A nanobody against the helical face of 5-carboxymethyl-2-hydroxymuconate isomerase

The surface of 5-carboxymethyl-2-hydroxymuconate isomerase covered in this study consists of two helical stretches and a little adjoining loop, where charged side chains mingle with small residues. The binder is a nanobody, whose three variable loops are called CDR1, CDR2 and CDR3. All structures and binding effects described here are computed, and none is measured.

Target sequence: MPHLSLEYSANLRGKVDFTELCLKLRDAVLGTGLFEIGAIRVRAFEASAWAVADALPENGFVDMSFRIGKGRSQEEKKRAGEAIFSTATNAMSRLLETQNFALSLEIREIESTLSWKKNAMHDRLRKQ

Starting nanobody: QVQLVESGGGLVQSGDSLRLSCTASGRISDLLFVGWYRQAPGKRRELVADIFDSGRLIYADSVKGRFTISRDNTKDTVYLQMNSLKPEDTAVYYCNAFSLPVPKNYWGKGTQVTVSS

The predicted pose of the binder on its target:
């Protein structure tokens, strides 16, 4: 960890380049100075069915869940949240100008005793 | 490309004040946030203070009420005013910035602050 997951409504196809957004969000997570590059994972999942607020077909969403290990202060987690959320709001500013879009982010910490990891990218990236 | 240069570190006595400066080679108004981390010997690097392009401020609990972060966009400089310094504040202080719309992280080389009892 850190792992950033995006869930989005399928009506956002063609309105957001989610591959590009994931790259920008990975750079935002790295830009916090709190996480090692080899541990960062960002991914997007398309919701094939959704109902948002008053259920208008034009209503859409992007929900972000950020999972991290323990050991960072509350202030450090807030900085990470601000970097991620500001990057997302910047990338989706046109959607946020509409009256039909919701964007959210939450941060969750994982107990170290309940986390198992094997990551070959660490060895490769640390030698650079 | 942005370069960050810290200045204002030094040796002071407990209770003294010190002001750190971080000058950017580009416009600081193009940066989402600029802030300060510190690292004492044997400790991890920790966040001290941040200032966002919106003007929003974040402080570590350990420095609230003693440190003030501010910026001057005309000089492309961010300041950390450190009052009532304690020996526990002894560390290398690093300026850090993050840019948008192209997300990129910048670090200064650091400036030493030493607070003697």
């Amino acid at each position: 960890m850190p792992h950033l997951s995006l869930e989005y409504s399928a009506n956002l196809r063609g309105k957001v380049d989610f591959t590009e957004l994931c790259l920008k969000l990975r750079d935002a997570v790295l830009g916090t100075g709190l996480f090692e590059i080899g541990a960062i994972r960002v991914r997007a999942f398309e919701a094939s069915a959704w109902a948002v607020a008053d259920a208008l077909p034009e209503n859409g969403f992007v929900d972000m869940s950020f999972r991290i290990g323990k050991g960072r202060s509350q202030e450090e987690k807030k900085r990470a949240g601000e970097a991620i959320f500001s990057t997302a709001t910047n990338a989706m500013s046109r959607l946020l100008e509409t009256q039909n879009f919701a964007l959210s982010l939450e941060i969750r910490e994982i107990e170290s005793t309940l986390s198992w990891k094997k990551n070959a990218m660490h060895d490769r990236l640390r030698k650079q | 490309q942005v370069q960050l240069v810290e200045s204002g570190g030094g040796l002071v006595q407990s209770g003294d004040s010190l002001r750190l400066s971080c000058t950017a080679s580009g416009r600081i108004s193009d940066l989402l946030f600029v802030g300060w981390y510190r690292q004492a010997p044997g400790k991890r690097r920790e966040l001290v203070a941040d200032i966002f392009d919106s003007g929003r401020l974040i402080y570590a609990d350990s420095v609230k009420g003693r440190f003030t972060i501010s910026r001057d966009n005309t000089k492309d400089t961010v300041y950390l005013q450190m009052n009532s310094l304690k020996p526990e504040d002894t560390a290398v202080y690093y300026c850090n910035a993050f840019s948008l719309p192209v997300p990129k992280n910048y670090w200064g080389k650091g400036t030493q602050v030493t607070v003697s009892s």

Residues are numbered sequentially along each chain, not by an antibody convention. Every mutation is in the nanobody and is made on the baseline, the best design so far. The first baseline is the starting sequence, which has no reliably modelled position on the target.

1. Phe52 to His places a smaller, more polar ring in CDR2, where no contacts can yet be assigned. Predicted binding is weaker. The nanobody still lacks a dependable pose, so no structural reason can be given.

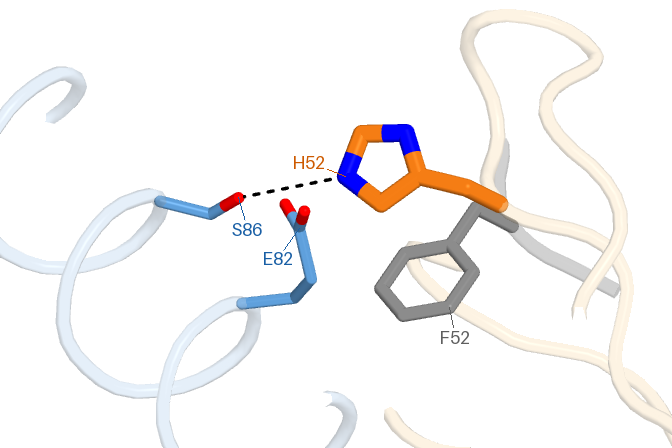
Phe52 to His near target Glu82 and Ser86, with the old side chain gray, the new one orange and target residues blue, as in all the close-ups. These views use one predicted model apiece and draw its polar contacts as dashes; the text goes by what most predictions agree on, which may be fewer bonds.

2. Asn96 to Arg introduces a long, positive side chain at the base of CDR3, again with no established contacts. Computed binding goes down. The pose remains uncertain and leaves the loss unexplained.

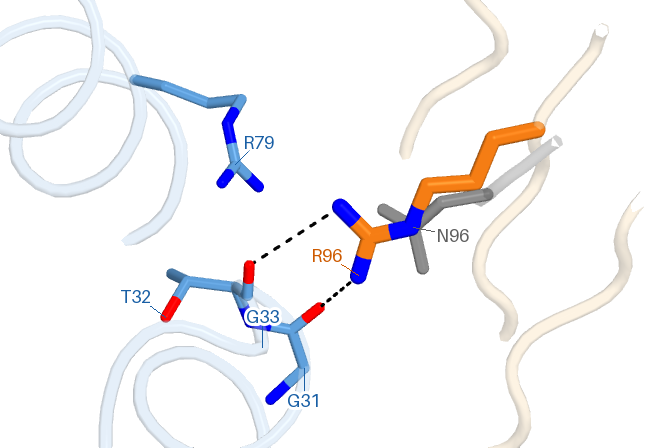
Asn96 to Arg, with target Gly31, Thr32, Gly33 and Arg79.

3. Asn105 to Ser shortens a polar CDR3 residue whose partners are likewise undefined. The mutation is expected to enhance affinity, and this design becomes the baseline. A credible pose emerges, in which Ser105 lies against target Gly31 and hydrogen-bonds to its backbone. Glycine leaves the helix backbone exposed, and a small side chain may approach it more easily.

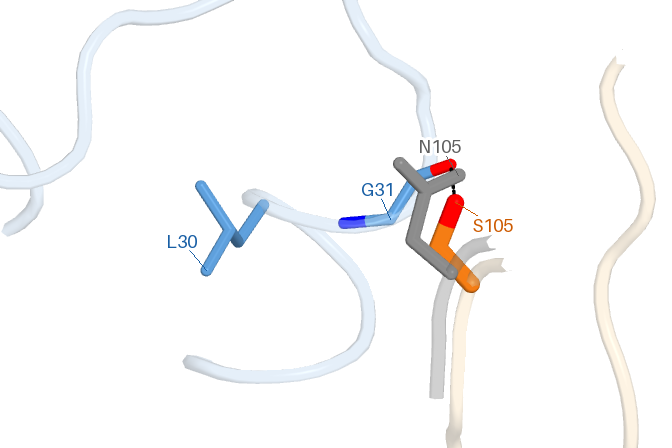
Asn105 to Ser, with target Leu30 and Gly31.

4. Ile58 to Val trims one carbon from a CDR2 residue that rests on target Glu75. Predicted binding is essentially unchanged, and the baseline stays. Valine keeps the contact, so the extra carbon appears dispensable.

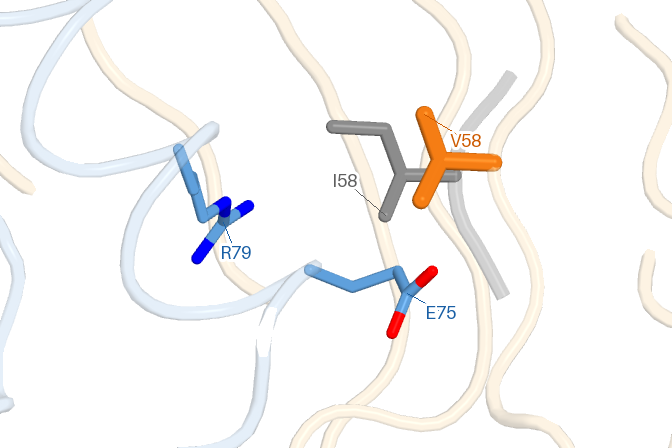
Ile58 to Val, with target Glu75 and Arg79.

5. Ser54 to Thr adds a methyl group to a CDR2 residue that has no lasting contact with the target. Computed binding holds about level, and the mutation is not kept. Threonine finds no steady partner in this pose either.

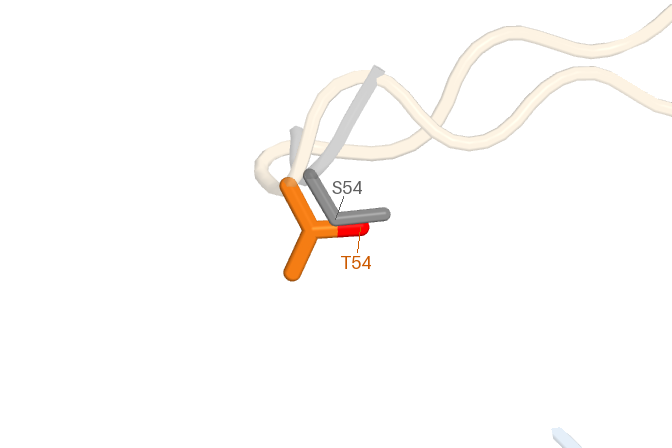
Ser54 to Thr, with no target residue near enough to draw.

6. Phe33 to Ser, Phe52 to Tyr and Ile58 to Met are made together. In the baseline, Phe33 of CDR1 lies on target Arg79 and Ala83, Phe52 on Glu82, and Ile58 on Glu75. Predicted binding is much weaker, and the nanobody no longer docks reliably. Removing the Phe33 ring is a plausible cause, but the three effects cannot be separated.

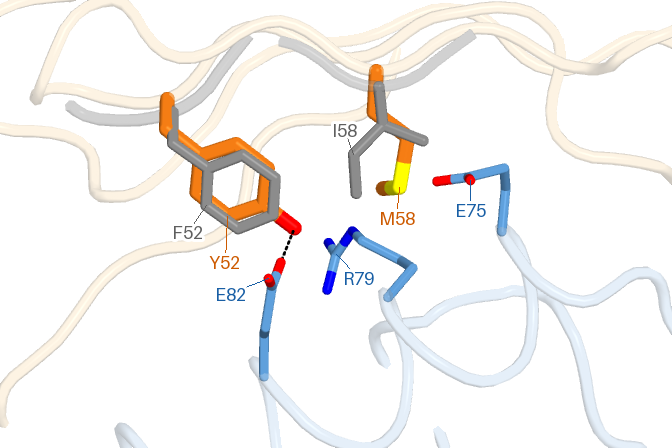
Ile58 to Met and Phe52 to Tyr, with target Glu75, Arg79 and Glu82.

7. Lys104 to Val removes a charge from a CDR3 position that does not engage the target. No appreciable change in affinity is expected, and the baseline stands. Valine also remains unengaged, while the neighbouring Pro103 gains a contact with target Ala28 to no evident benefit.

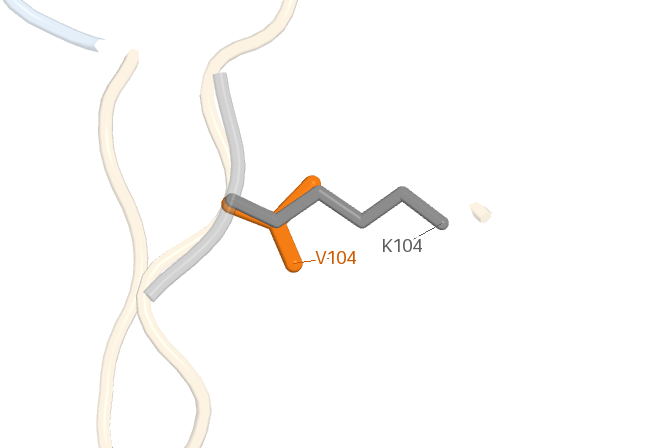
Lys104 to Val, with no target residue within drawing range.

8. Phe33 to Asp exchanges the ring covering target Arg79 and Ala83 for a short carboxylate. Computed binding goes down sharply, and no dependable pose remains. Although aspartate can pair with arginine, this position probably needs the broad nonpolar surface that both aspartate and serine lack.

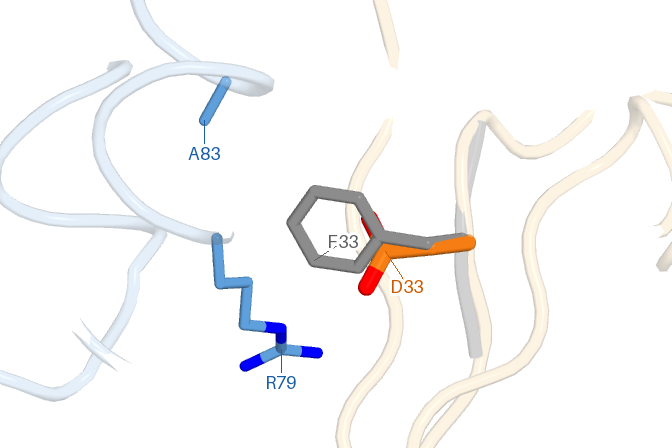
Phe33 to Asp in a superposition, with target Arg79 and Ala83.

9. Ser54 to Thr, Arg56 to Ser and Ile58 to Val are combined in CDR2. Beforehand, Ser54 has no steady partner, Arg56 forms a salt bridge with target Glu82, and Ile58 touches Glu75. Predicted binding is much stronger, and all three mutations enter the baseline. The nanobody shifts so that Thr54 hydrogen-bonds to target Ser86, Ser56 hydrogen-bonds to Glu82, and Val58 meets Glu75, Lys78 and Glu82. Phe33 moves from Ala83 to Gly31, while Phe52 gains Arg79. Two of these mutations were neutral alone, which suggests that shortening residue 56 lets the loop settle where they become useful, though Arg56 to Ser is not tested by itself.

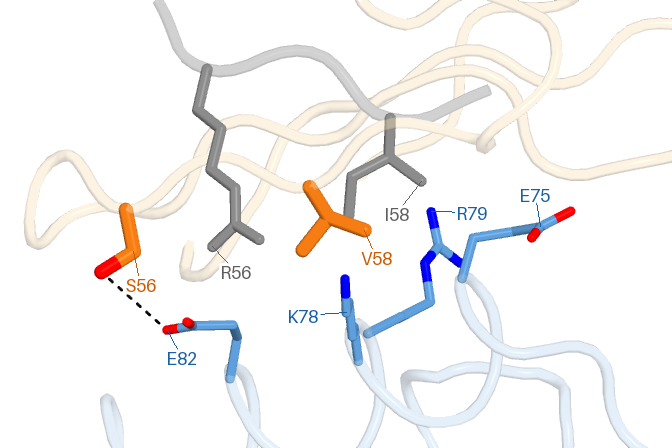
Ile58 to Val and Arg56 to Ser, with target Glu75, Lys78, Arg79 and Glu82.

10. Phe52 to Glu, Ser56 to Tyr and Pro103 to His alter residues that touch both helices. Phe52 covers target Arg79, Glu82 and Ala83, Ser56 bonds to Glu82, and Pro103 rests on Asp27. The combination is expected to reduce affinity. In a shifted pose, Glu52 forms salt bridges with target Lys78 and Arg79 but lies near the like charge of Glu82. His103 hydrogen-bonds to Ser86 and Asn90, and Tyr56 loses touch with the target. The new polar bonds apparently fail to repay the lost packing, although no single mutation can be blamed.

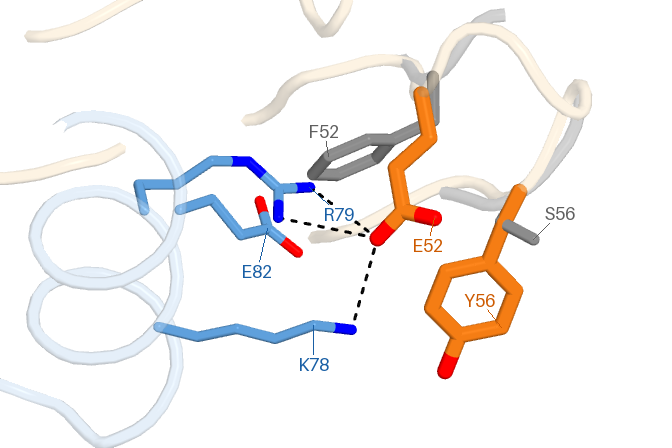
Phe52 to Glu and Ser56 to Tyr in a superposition, with target Lys78, Arg79 and Glu82.

11. Ser56 to Thr adds a methyl group beside the hydroxyl that bonds to target Glu82. Computed binding drops steeply. Thr56 makes no steady contact, and the nanobody slides, with Phe33 returning to target Ala83 and Phe52 leaving Arg79. The closer fit seems to allow room for serine but not for anything bulkier.

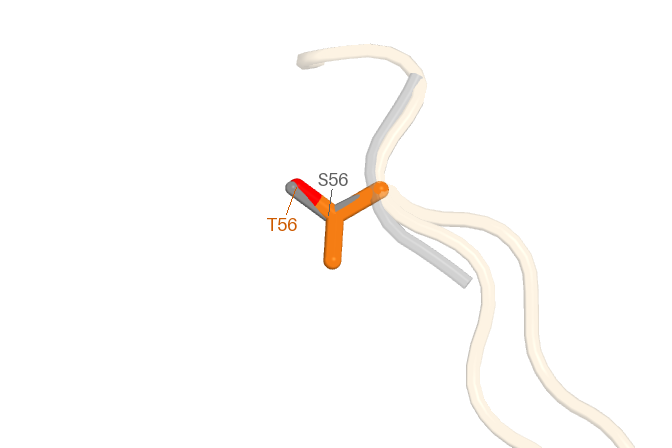
Ser56 to Thr in a superposition, with no target residue close enough to draw.

12. Phe52 to Thr, Val58 to Arg and Phe98 to Met change three nonpolar residues. Phe52 covers target Arg79, Glu82 and Ala83, Val58 meets Glu75, Lys78 and Glu82, and Phe98 of CDR3 lies on Asp27 and Gly31. Predicted binding is far weaker, with no reliable pose. Disturbed packing on both helices is a likely reason, but each mutation's share is unknown.

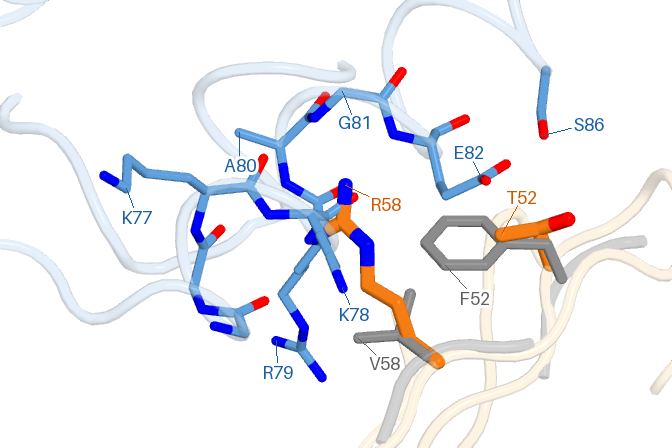
Val58 to Arg and Phe52 to Thr in a superposition, with target residues including Glu75, Lys78, Arg79 and Glu82.

13. Thr54 to Ser removes a methyl group from the residue that presses on and hydrogen-bonds to target Ser86. This is expected to reduce affinity greatly. Ser54 loses the contact, and the pose shifts much as in design 11. The same methyl group made no difference in design 5, so its value evidently depends on the rest of CDR2.

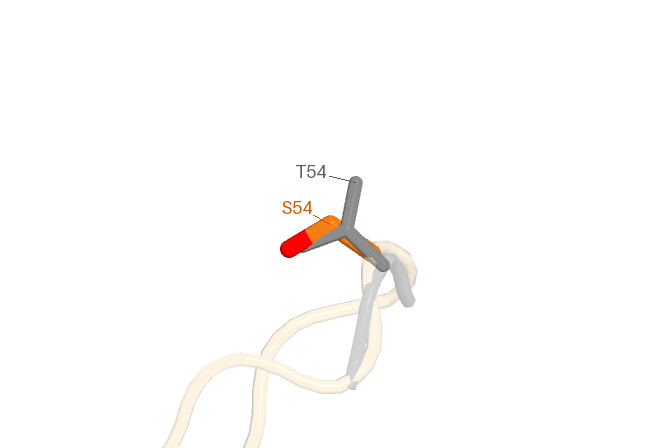
Thr54 to Ser in a superposition, with no target residue near enough to show.

14. Pro103 to Val replaces the CDR3 residue that rests on target Asp27. Computed binding goes up, and this design becomes the baseline. Val103 keeps the contact, and the nanobody's Leu100 now reaches Asp27 too. Releasing proline's backbone constraint may let the loop fit more closely against the helix.

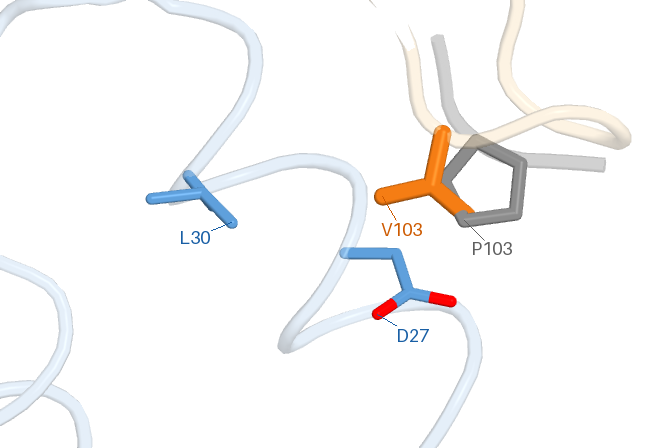
Pro103 to Val, with target Asp27 and Leu30.

15. Ser105 to Asn restores the original residue at a position that now only grazes target Gly31. Predicted binding is weaker, even though Asn105 hydrogen-bonds to the Gly31 backbone. The result agrees with design 3, but the contacts do not explain it, since either residue can make that bond.

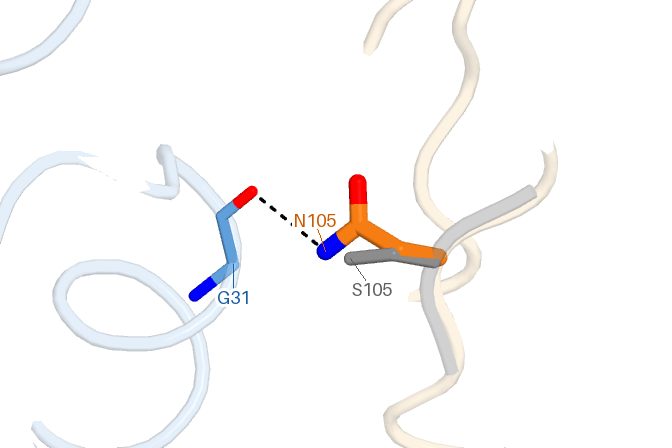
Ser105 to Asn, with target Gly31.

16. Thr54 to Ser is tried with Val103 present, in a baseline where Thr54 lies against target Ser86. Computed binding goes down markedly. Serine again fails to hold the contact, supporting the inference that threonine's methyl group secures this part of the loop.

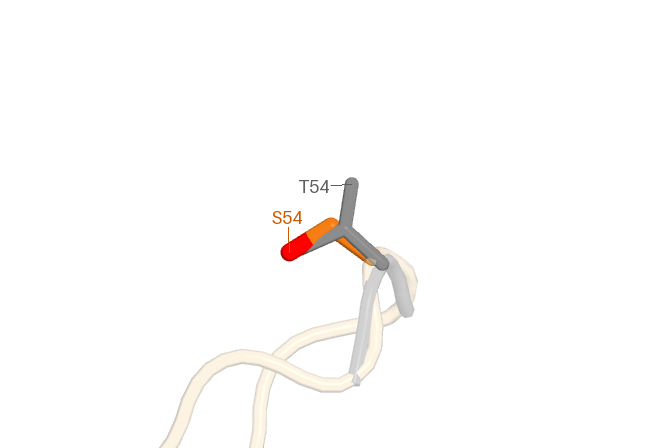
Thr54 to Ser in a superposition, with no target residue in drawing range.

17. Val58 to Arg puts a long, charged side chain where valine sits against target Glu75 and Lys78. A large reduction in affinity is expected. Arg58 still touches Glu75 and forms a salt bridge with Glu82, but the nanobody shifts and Phe33 leaves target Gly31 and Thr32. The ion pair seems to come at the cost of the wider fit.

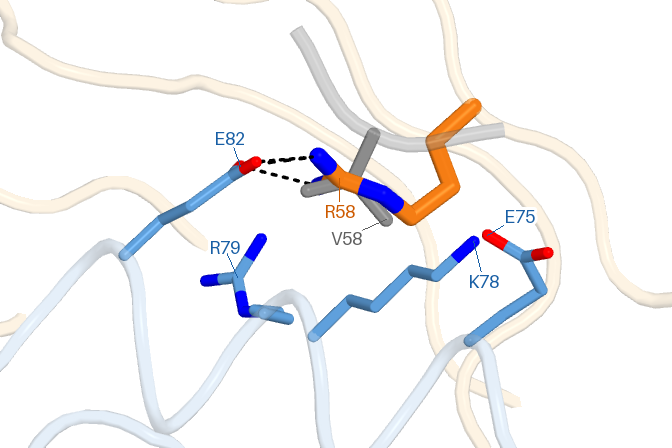
Val58 to Arg, with target Glu75, Lys78, Arg79 and Glu82.

18. Asp50 to Glu lengthens the CDR2 residue that forms a salt bridge with target Arg79. Predicted binding is much weaker. The bridge survives, but the nanobody's Phe33 and Tyr37 lose their packing on Arg79, and its Asp61 comes near the like charge of target Glu75. The extra methylene probably disturbs the close arrangement around the arginine.

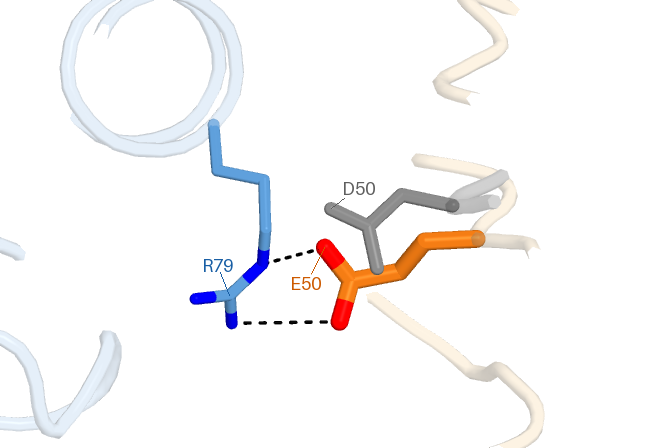
Asp50 to Glu, with target Arg79.

The best design overall is design 14, which carries Ser54 to Thr, Arg56 to Ser, Ile58 to Val, Pro103 to Val and Asn105 to Ser. Its predicted binding is much stronger than that of the starting nanobody, and its interface is modelled with confidence.

Final nanobody: QVQLVESGGGLVQSGDSLRLSCTASGRISDLLFVGWYRQAPGKRRELVADIFDTGSLVYADSVKGRFTISRDNTKDTVYLQMNSLKPEDTAVYYCNAFSLPVVKSYWGKGTQVTVSS

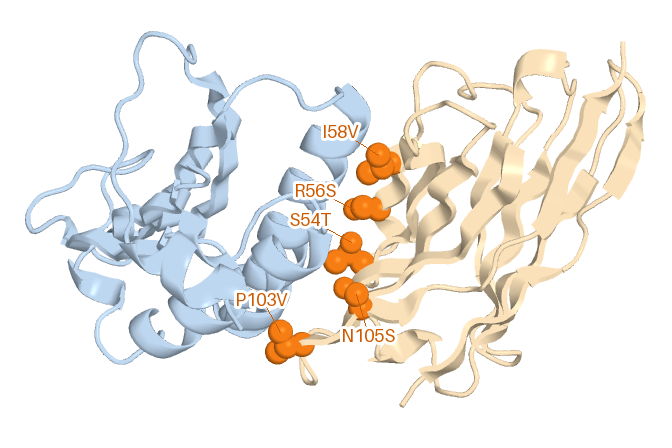
The final complex, with the target pale blue, the nanobody pale orange and the side chains that differ from the start as orange spheres.

The predictions favor a binder built around target Arg79, with a short Asp50 supplying the salt bridge, Asn96 a hydrogen bond, and Phe33, Tyr37, Leu47 and Phe52 the surrounding packing. Along the same helix, they favor compact CDR2 side chains in combination: Thr54 against target Ser86, Ser56 bonded to Glu82, and Val58 against Glu75 and Lys78. On the other helix, the nonpolar Phe98, Leu100 and Val103 cover target Asp27 and its neighbours, and serine is preferred to asparagine at binder position 105.

The computed results argue against removing the ring at binder position 33, lengthening Asp50, enlarging Ser56 or trimming Thr54. They also caution against adding charges merely because the target offers an opposite one, since each design that gains a new salt bridge also loses packing and is predicted to bind more weakly.